The starting design is an antibody Fv modelled against a Myb-like domain-containing protein from Phytophthora parasitica. All structures and outcomes described here come from a computational model and are plausible predictions that no experiment has checked.

Target sequence, possibly one domain of the protein: MASPPSTRATRGRGRPRNQDVDAVAASWNDEDVRVLFELRYKTMATRFEGAKTSKQVNEAWSLVASQLCVNRVKVFTTTQCRAKMG

Starting design: VH: EVQLVESGAEVKKPGSSVKVSCKASGGTFRNYIISWVRQAPGQGLEWMGRISPSDGGTRYAQKFQGRVTITADESTSTAYMELSSLRSEDTAVYYCARADPLILGNAMQYWGQGTTVTVSS VL: QSALTQPASVSGSLGQSVTISCTGTSSDVGRLLFVSWYQQHPGKAPNLMIYDTTRASGVSNRFSGSKSGNTASLTISGLQAEDEADYYCSSYISPSAKVFGGGTKLTVL

Backbone model:
């Protein structure tokens, strides 16, 4: 599963590449996928519709991933969530 | 109309257990998260834990781990919170609350009216 | 002690605006995720006002929420007598740990 390119929004003093977490395939069950789709296309639809820059798109996906993690009490990264929608 | 109706007030002795019920109406019970929050007299709100009826998954605040058990019965649309080894500091109003798992932060949209539990010798 | 700090009390006059802060208290809290705000009148259950920065259904547009870094704020404009209540913030500090702030008593003068 390919990681997204580095974003400038995540670069403080260095240039980390967040690819090592993204190499691990997520353990998705049917409910995880259902919740992901509802978050992307219903809960956060307007955030994606209003996103005009790649930074804003990444921020919207970060919120999706964060909410999915608290909802499912599992670890899903932003990259894993984007890849699942794919 | 969404309603959460909790069981009646309880007076308990130290060392015993209490089980509070929370009957939910409105919507499909298994689709929502039921959370339990307590409030000691004159004090703030304290999150205790939650259950997701669709898969039975529970999470408990660390403070209550080992003493609290949250369960749900889909056939009666009722959640339960059992707190064991009661102490006087467990005297509080115990609220159940319903959260839509798709609402950010699982914010608690609907609340029961609270169950007063008094622990005294 | 809660990982979220709120002022113990705030006050404002009818028609004015007040802001109630909610701040993470340790480096482990870092950034607040999905802060929600609850209003509680004496003897009543809490009532959801704001989740993240969205007003809950039926909540007056006099209530607004914002967030910057590890501080979230609830702003109440056009204060009315019925706004006098306790206000609590809540946030996840990890995927499995939700906490409430200590609460803020709002007095309307």
């Amino acid at each position: 599963m390919a990681s997204p390119p580095s974003t400038r929004a995540t670069r403080g003093r260095g240039r980390p590449r967040n690819q090592d977490v993204d190499a691990v395939a997520a353990s998705w069950n049917d409910e995880d996928v259902r919740v992901l789709f509802e978050l992307r296309y219903k809960t956060m639809a307007t955030r994606f519709e209003g996103a005009k820059t790649s930074k804003q798109v990444n921020e919207a996906w970060s919120l999706v991933a964060s909410q999915l993690c608290v909802n499912r009490v599992k670890v899903f990264t932003t990259t894993q969530c984007r890849a699942k929608m794919g | 109309e969404v309603q959460l109706v909790e069981s009646g007030a309880e007076v308990k002795k130290p060392g015993s257990s209490v089980k509070v019920s929370c009957k939910a109406s409105g919507g499909t019970f298994r689709n929502y998260i039921i959370s339990w929050v307590r409030q000691a007299p004159g004090q703030g709100l304290e999150w205790m834990g939650r259950i997701s009826p669709s898969d039975g998954g529970t999470r408990y605040a660390q403070k209550f781990q080992g003493r609290v058990t949250i369960t749900a019965d889909e056939s009666t649309s009722t959640a339960y919170m059992e707190l064991s080894s009661l102490r006087s500091e467990d005297t509080a109003v115990y609220y159940c609350a319903r959260a839509d798992p798709l609402i950010l932060g699982n914010a608690m949209q609907y609340w029961g009216q609270g169950t007063t539990v008094t622990v005294s010798s | 002690q809660s990982a979220l700090t709120q002022p113990a009390s705030v006050s404002g006059s009818l028609g004015q605006s007040v802001t109630i802060s909610c701040t993470g208290t340790s480096s482990d809290v870092g950034r607040l995720l999905f802060v929600s705000w609850y209003q509680q009148h004496p003897g009543k259950a809490p009532n959801l006002m704001i989740y993240d920065t969205t007003r809950a259904s039926g909540v007056s547009n006099r209530f607004s929420g914002s967030k910057s870094g590890n501080t979230a704020s609830l702003t109440i404009s056009g204060l009315q007598a019925e706004d006098e209540a306790d206000y609590y913030c809540s946030s996840y500090i990890s995927p499995s740990a939700k906490v409430f702030g200590g609460g803020t008593k709002l007095t309307v003068l």

Binder residues are marked HC (heavy chain) or LC (light chain) and numbered sequentially along each chain. Residues without a chain label belong to the target.

The Fv sits on a mostly helical surface. In CDR-H3, the backbones of HC P101, HC I103 and HC G105 hydrogen-bond to Q67, and HC P101 also bonds to N71. HC L102 rests against E38 and L39, and HC L104 against Q67. In CDR-H2, HC R50 bonds to the N71 backbone, HC D55 forms a salt bridge with R72, and HC R59 lies against V73. LC F34 covers L63, S66 and Q67, LC D52 pairs with R47, and LC Y92 contacts V70.

## Round 1: HC I103T and HC N106M

Both changes lie in CDR-H3, where HC I103 bonds to Q67 through its backbone and HC N106 grazes Q67, V70 and N71. The variant is predicted to bind the target worse, so the starting design remains the template. No reliable pose emerges, and the effects of the two changes cannot be separated.

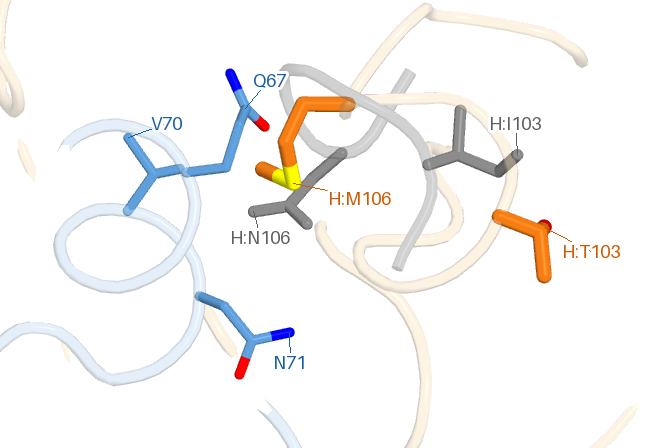
HC N106M and HC I103T are shown with Q67, V70 and N71, with old side chains gray, new ones orange and target residues blue. Here and below, any dashes link polar atoms that lie close in one sampled model; the text counts only contacts that most of the models share.

## Round 2: LC F34Y

This change adds a hydroxyl to the CDR-L1 ring that covers L63, S66 and Q67. What it produces is weaker predicted binding, and it is dropped. The model cannot place the variant with confidence, but the patch may suit a nonpolar ring with no added bulk.

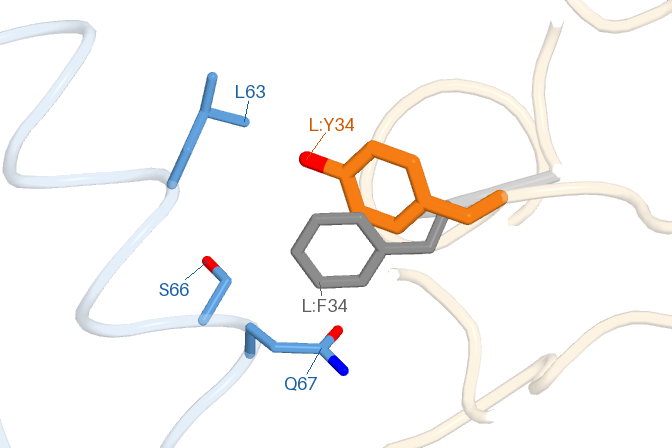
LC F34Y is shown with L63, S66 and Q67.

## Round 3: HC P101I

The backbone of HC P101, in CDR-H3, bonds to Q67 and N71. Isoleucine here is likely beneficial for binding, and the variant becomes the template. HC I101 keeps the bond to N71 but not that to Q67, while HC N106 gains a bond to N71 and LC P95 meets C69. Removing the proline ring may let the loop settle differently against the target.

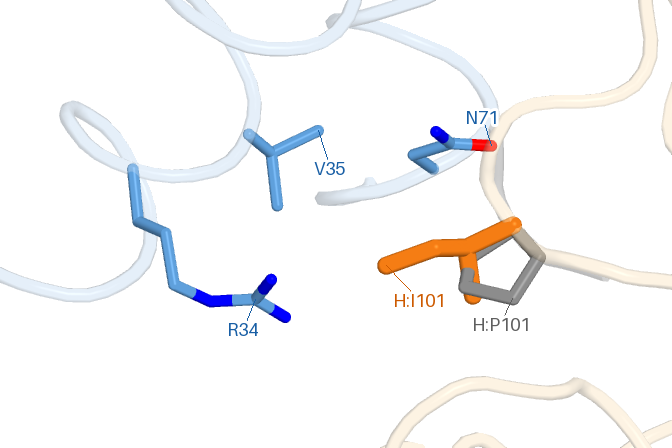
HC P101I is shown with R34, V35 and N71.

## Round 4: HC S52T and LC T53S

Neither HC S52 in CDR-H2 nor LC T53 in CDR-L2 touches the target consistently. The variant is predicted to bind better, and both changes are carried forward. The new residues also lack stable contacts, and LC P95 leaves C69. The contacts do not explain the gain, and neither change can be credited alone.

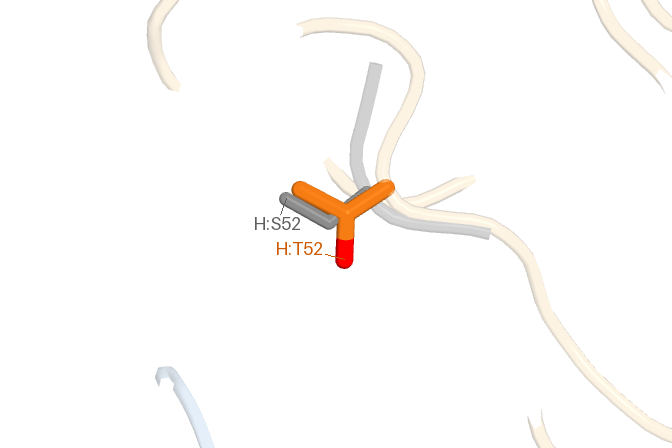
HC S52T is shown, with no target residue near enough to draw.

## Round 5: HC R59W

An aromatic ring replaces the CDR-H2 arginine lying against V73. The result is essentially unaltered predicted binding, so the template keeps arginine. The pose shifts, HC W59 still meets V73, and HC R50 recovers a bond to the N71 backbone that the template had lost. Either side chain seems able to offer the valine a nonpolar surface.

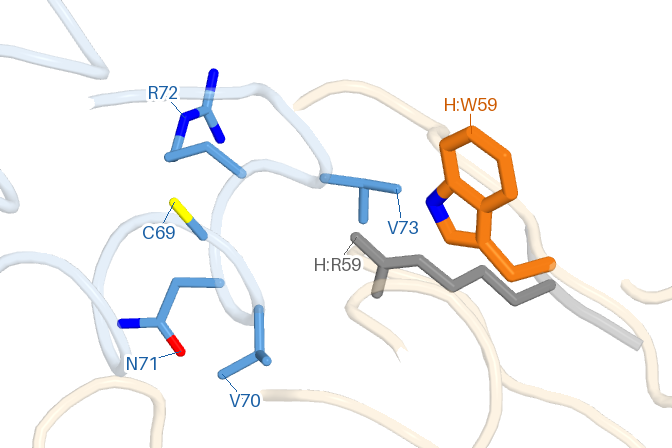
HC R59W is shown with C69, V70, N71, R72 and V73.

## Round 6: HC N106E

HC N106, which now bonds to N71, becomes a longer, negatively charged residue. Relative to the template, this is likely detrimental to binding, and the variant is set aside. HC E106 bonds to N71 and rests on V70, and HC R50 regains the N71 backbone. However, HC I101 loses its bond to N71 and HC L102 leaves L39, so the disturbance to CDR-H3 may outweigh the gains.

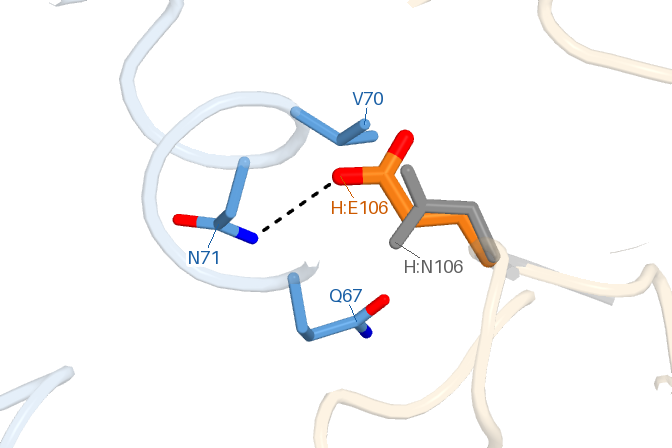
HC N106E is shown with Q67, V70 and N71.

## Round 7: HC N106E and LC P95N

The same replacement of the N71-bonded asparagine is paired with a change to LC P95, a CDR-L3 residue that only brushes V70. This variant is predicted to bind better and becomes the template.

HC E106 lies against Q67 and N71 and bonds to the latter, while LC N95 has no stable contact. New hydrogen bonds join the HC R30 backbone to R34, HC S54 to E31, and HC R50 to the N71 backbone. HC I101 loses its bond to N71, and HC L102 leaves E38 and L39. Comparison with round 6 indicates that LC P95N helps when the glutamate is present, perhaps by relaxing CDR-L3. Its effect alone is untested.

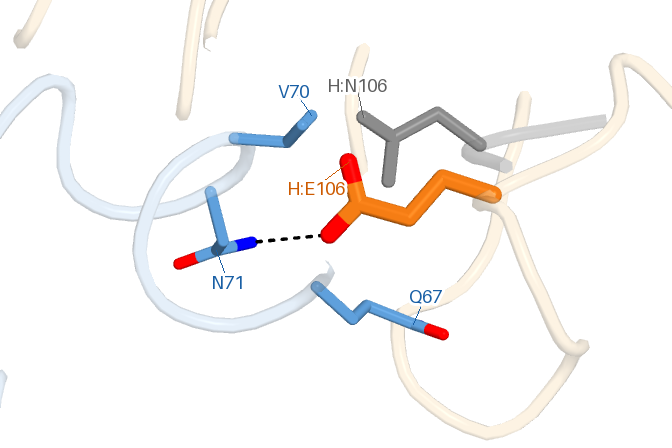
HC N106E is shown beside Q67, V70 and N71.

## Round 8: HC R30Y and LC N95L

HC R30, in CDR-H1, forms a salt bridge with E31. It also lies against R34, despite their like charges, and bonds to it through the backbone. LC N95 has no regular partner. What the two changes produce is far weaker predicted binding, and neither is kept.

HC Y30 has no stable contact, whereas LC L95 reaches A2, C69, V70, V73 and K74. Packing of HC I101 against V35 and of HC E106 against Q67 is lost. The leucine's new contacts apparently do not offset the losses, though either change could be responsible.

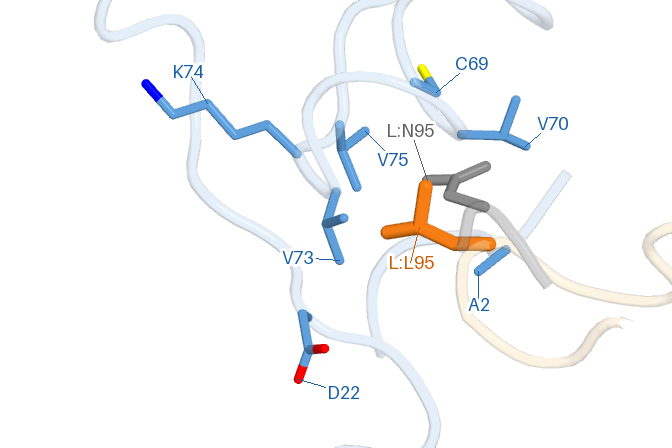
LC N95L is shown with A2, C69, V70, V73 and K74, with the old binder laid onto the new pose.

## Round 9: LC I93T

LC I93, in CDR-L3, makes no lasting contact with the target. Threonine here is likely beneficial for binding and joins the template. It makes no lasting contact either, so the contacts offer no explanation, although an indirect effect on loop shape is possible.

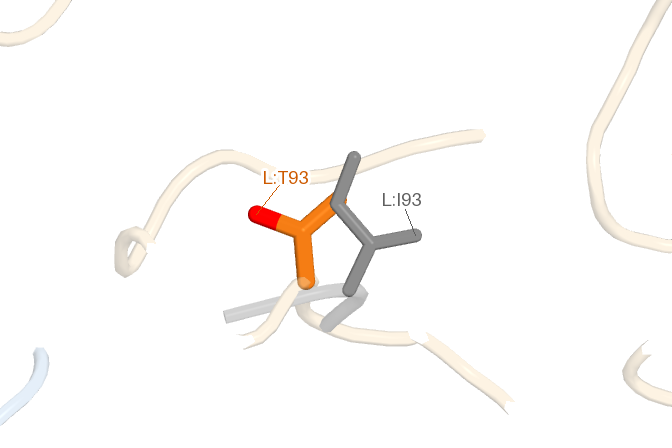
LC I93T is shown, with no target residue near enough to draw.

## Round 10: HC L104W

In the current template, HC L104 of CDR-H3 rests against M44. The tryptophan variant is predicted to bind far worse and is discarded. It has no dependable pose, but the rigid double ring is plausibly too large for the space that leucine fills.

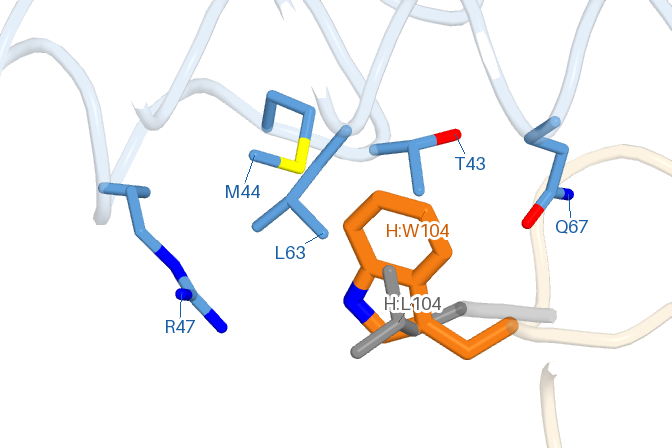
HC L104W is shown with T43, M44, R47, L63 and Q67.

## Round 11: HC D55K

This change reverses the charge of the CDR-H2 aspartate paired with R72. It produces much weaker predicted binding, and the template stands. Although the pose is uncertain, the likely cause is the exchange of a salt bridge for repulsion between positive charges.

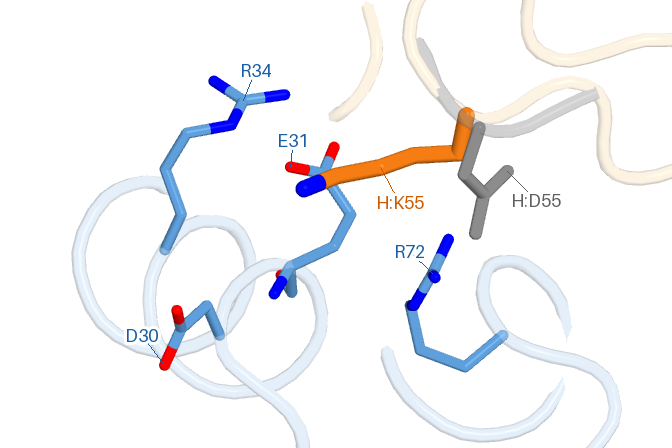
HC D55K is shown with D30, E31, R34 and R72, with the variant laid onto the earlier design's pose.

## Round 12: HC I103S

HC I103 bonds to Q67 through its backbone, as serine could in principle. The change is likely very detrimental to binding and is rejected. The model finds no convincing pose. The bulky nonpolar side chain may hold CDR-H3 in the shape that presents its backbone to Q67, which would also fit the threonine-containing variant of round 1.

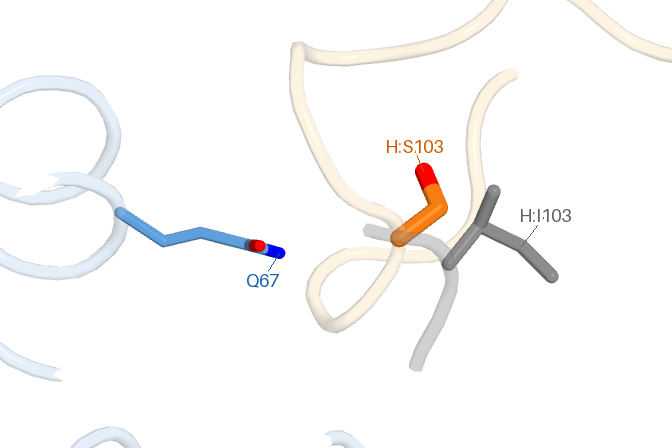
HC I103S is shown with Q67, with the variant laid onto the earlier design's pose.

## Round 13: HC L102D and LC F34Y

HC L102 now lies along K42, and LC F34 still covers L63, S66 and Q67. The variant is predicted to bind far worse and is not kept. Without a reliable pose, there is no evidence that the aspartate pairs with K42. LC F34Y was already unfavorable alone on the starting design, so the share due to HC L102D is unknown.

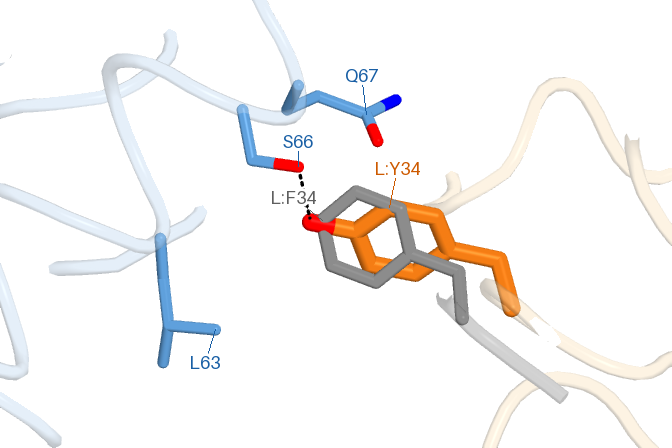
LC F34Y is shown beside L63, S66 and Q67.

## Round 14: HC R50N and HC D55G

In CDR-H2, HC R50 bonds to the backbones of V70 and N71, and HC D55 pairs with R72. What these changes produce is far weaker predicted binding, leaving the template as it is.

HC N50 has no stable contact, and HC G55 only grazes R72. Backbone bonds from HC R30 to R34 and from HC I101 to Q67 disappear, as does the packing of HC E106 against Q67. New packing of HC S54 against E31, HC R59 against V70 and HC L104 against T43 does not compensate. Both replacements probably lack the reach and charge for the original bonds, but their costs cannot be separated.

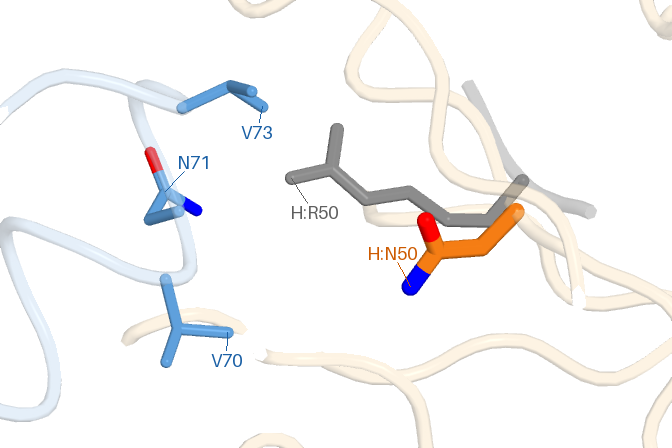
HC R50N is shown with V70, N71 and V73.

## Round 15: HC R30Y

HC R30, which lies against R34 and bonds to it through the backbone, is now changed alone. Relative to the template, tyrosine is likely very detrimental to binding and is dropped. HC Y30 still touches R34 but loses the hydrogen bond, and HC E106 leaves Q67. The flexible arginine may position the CDR-H1 backbone well enough to outweigh the charge repulsion. This change could also account for much of the loss in round 8.

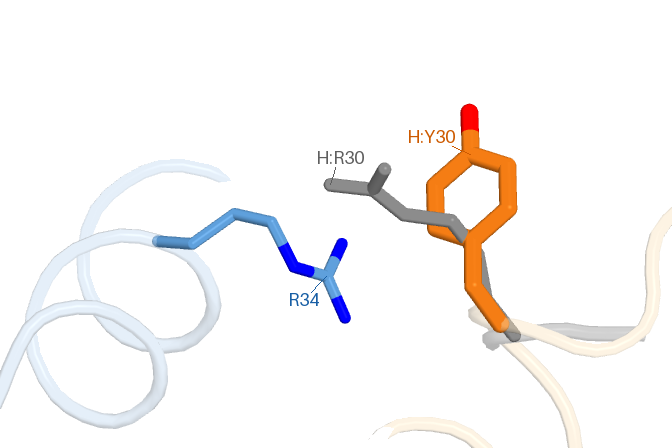
HC R30Y is shown with R34.

## Round 16: HC R50L and LC F34W

Leucine replaces the arginine bonded to the V70 and N71 backbones, and tryptophan enlarges the ring over L63, S66 and Q67. The variant is predicted to bind far worse and is discarded. It cannot be placed reliably. A leucine side chain cannot donate hydrogen bonds, and tryptophan may crowd its patch, so either or both could be the cause.

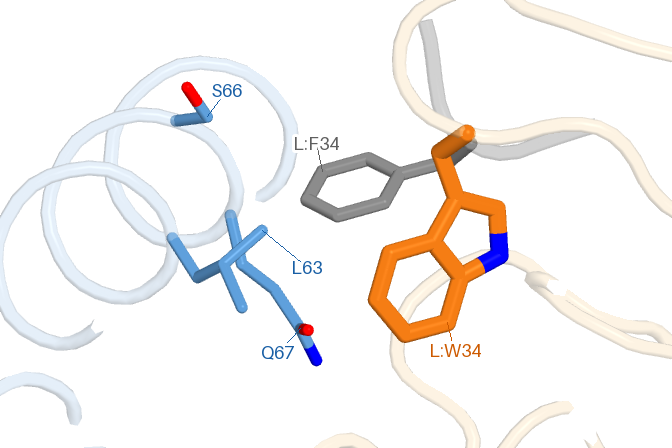
LC F34W is shown with L63, S66 and Q67, with the variant laid onto the earlier design's pose.

## Round 17: LC F34I

A smaller, branched side chain replaces the ring covering L63, S66 and Q67. The result is much weaker predicted binding, and phenylalanine stays. LC I34 reaches only L63. HC L104 gains contact with T43, while HC R30 loses its backbone bond to R34. Nonpolar character alone seems insufficient, probably because a flat ring is needed to span the patch.

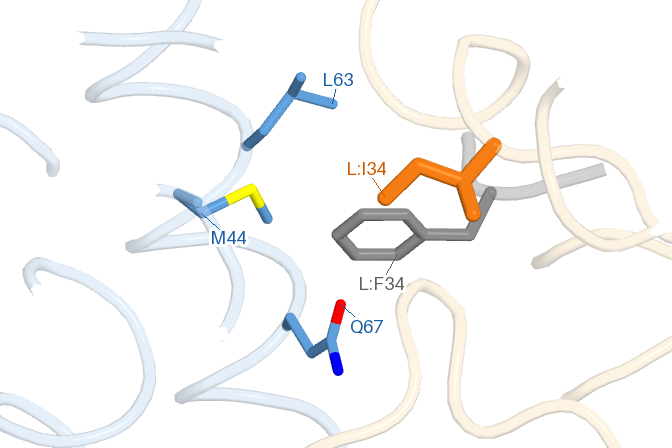
LC F34I is shown with M44, L63 and Q67, with the old binder laid onto the new pose.

## The final design

The best design is the template from round 9, which is predicted to bind far better than the start and has a confidently modelled interface. It carries HC S52T, HC P101I, HC N106E, LC T53S, LC I93T and LC P95N.

Final design: VH: EVQLVESGAEVKKPGSSVKVSCKASGGTFRNYIISWVRQAPGQGLEWMGRITPSDGGTRYAQKFQGRVTITADESTSTAYMELSSLRSEDTAVYYCARADILILGEAMQYWGQGTTVTVSS VL: QSALTQPASVSGSLGQSVTISCTGTSSDVGRLLFVSWYQQHPGKAPNLMIYDSTRASGVSNRFSGSKSGNTASLTISGLQAEDEADYYCSSYTSNSAKVFGGGTKLTVL

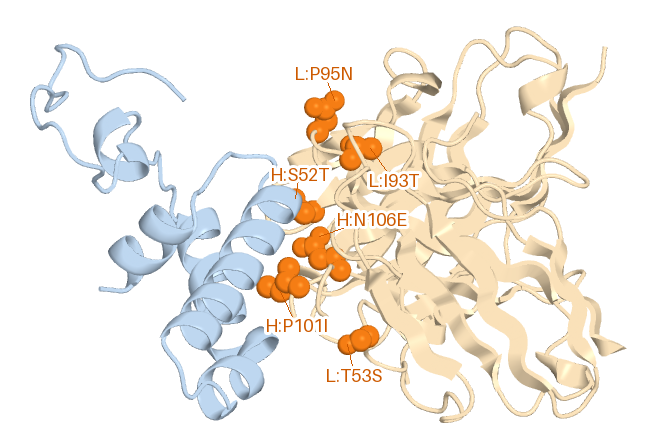
The whole final complex is shown with the target pale blue, the binder pale orange and the side chains that differ from the start as orange spheres.

## What the target wants from a binder

The predictions favor a CDR-H3 that presents its backbone to Q67, here through HC I101, HC I103 and HC G105, and carries medium-sized aliphatic side chains. HC I101 rests against V35 and E38 and also bonds to T43, while HC L102 meets K42 and HC L104 meets M44. HC E106 bonds to N71, but is favored only in the company of LC N95.

Around this center, the model prefers phenylalanine at LC 34 over L63, S66 and Q67, an acidic residue at HC 55 facing R72, and arginine at HC 30 beside R34. A long hydrogen-bond donor at HC 50 appears to suit the V70 and N71 backbones, although that position is never changed alone. The salt bridge from LC D52 to R47 and the contact of LC Y92 with V70 persist but are untested. Residues without direct contacts can also matter, as the preference for threonine at LC 93 shows.

The predictions argue against a small polar residue at HC 103, tryptophan at HC 104, a positive charge at HC 55, tyrosine at HC 30, and tyrosine or isoleucine in place of the plain ring at LC 34.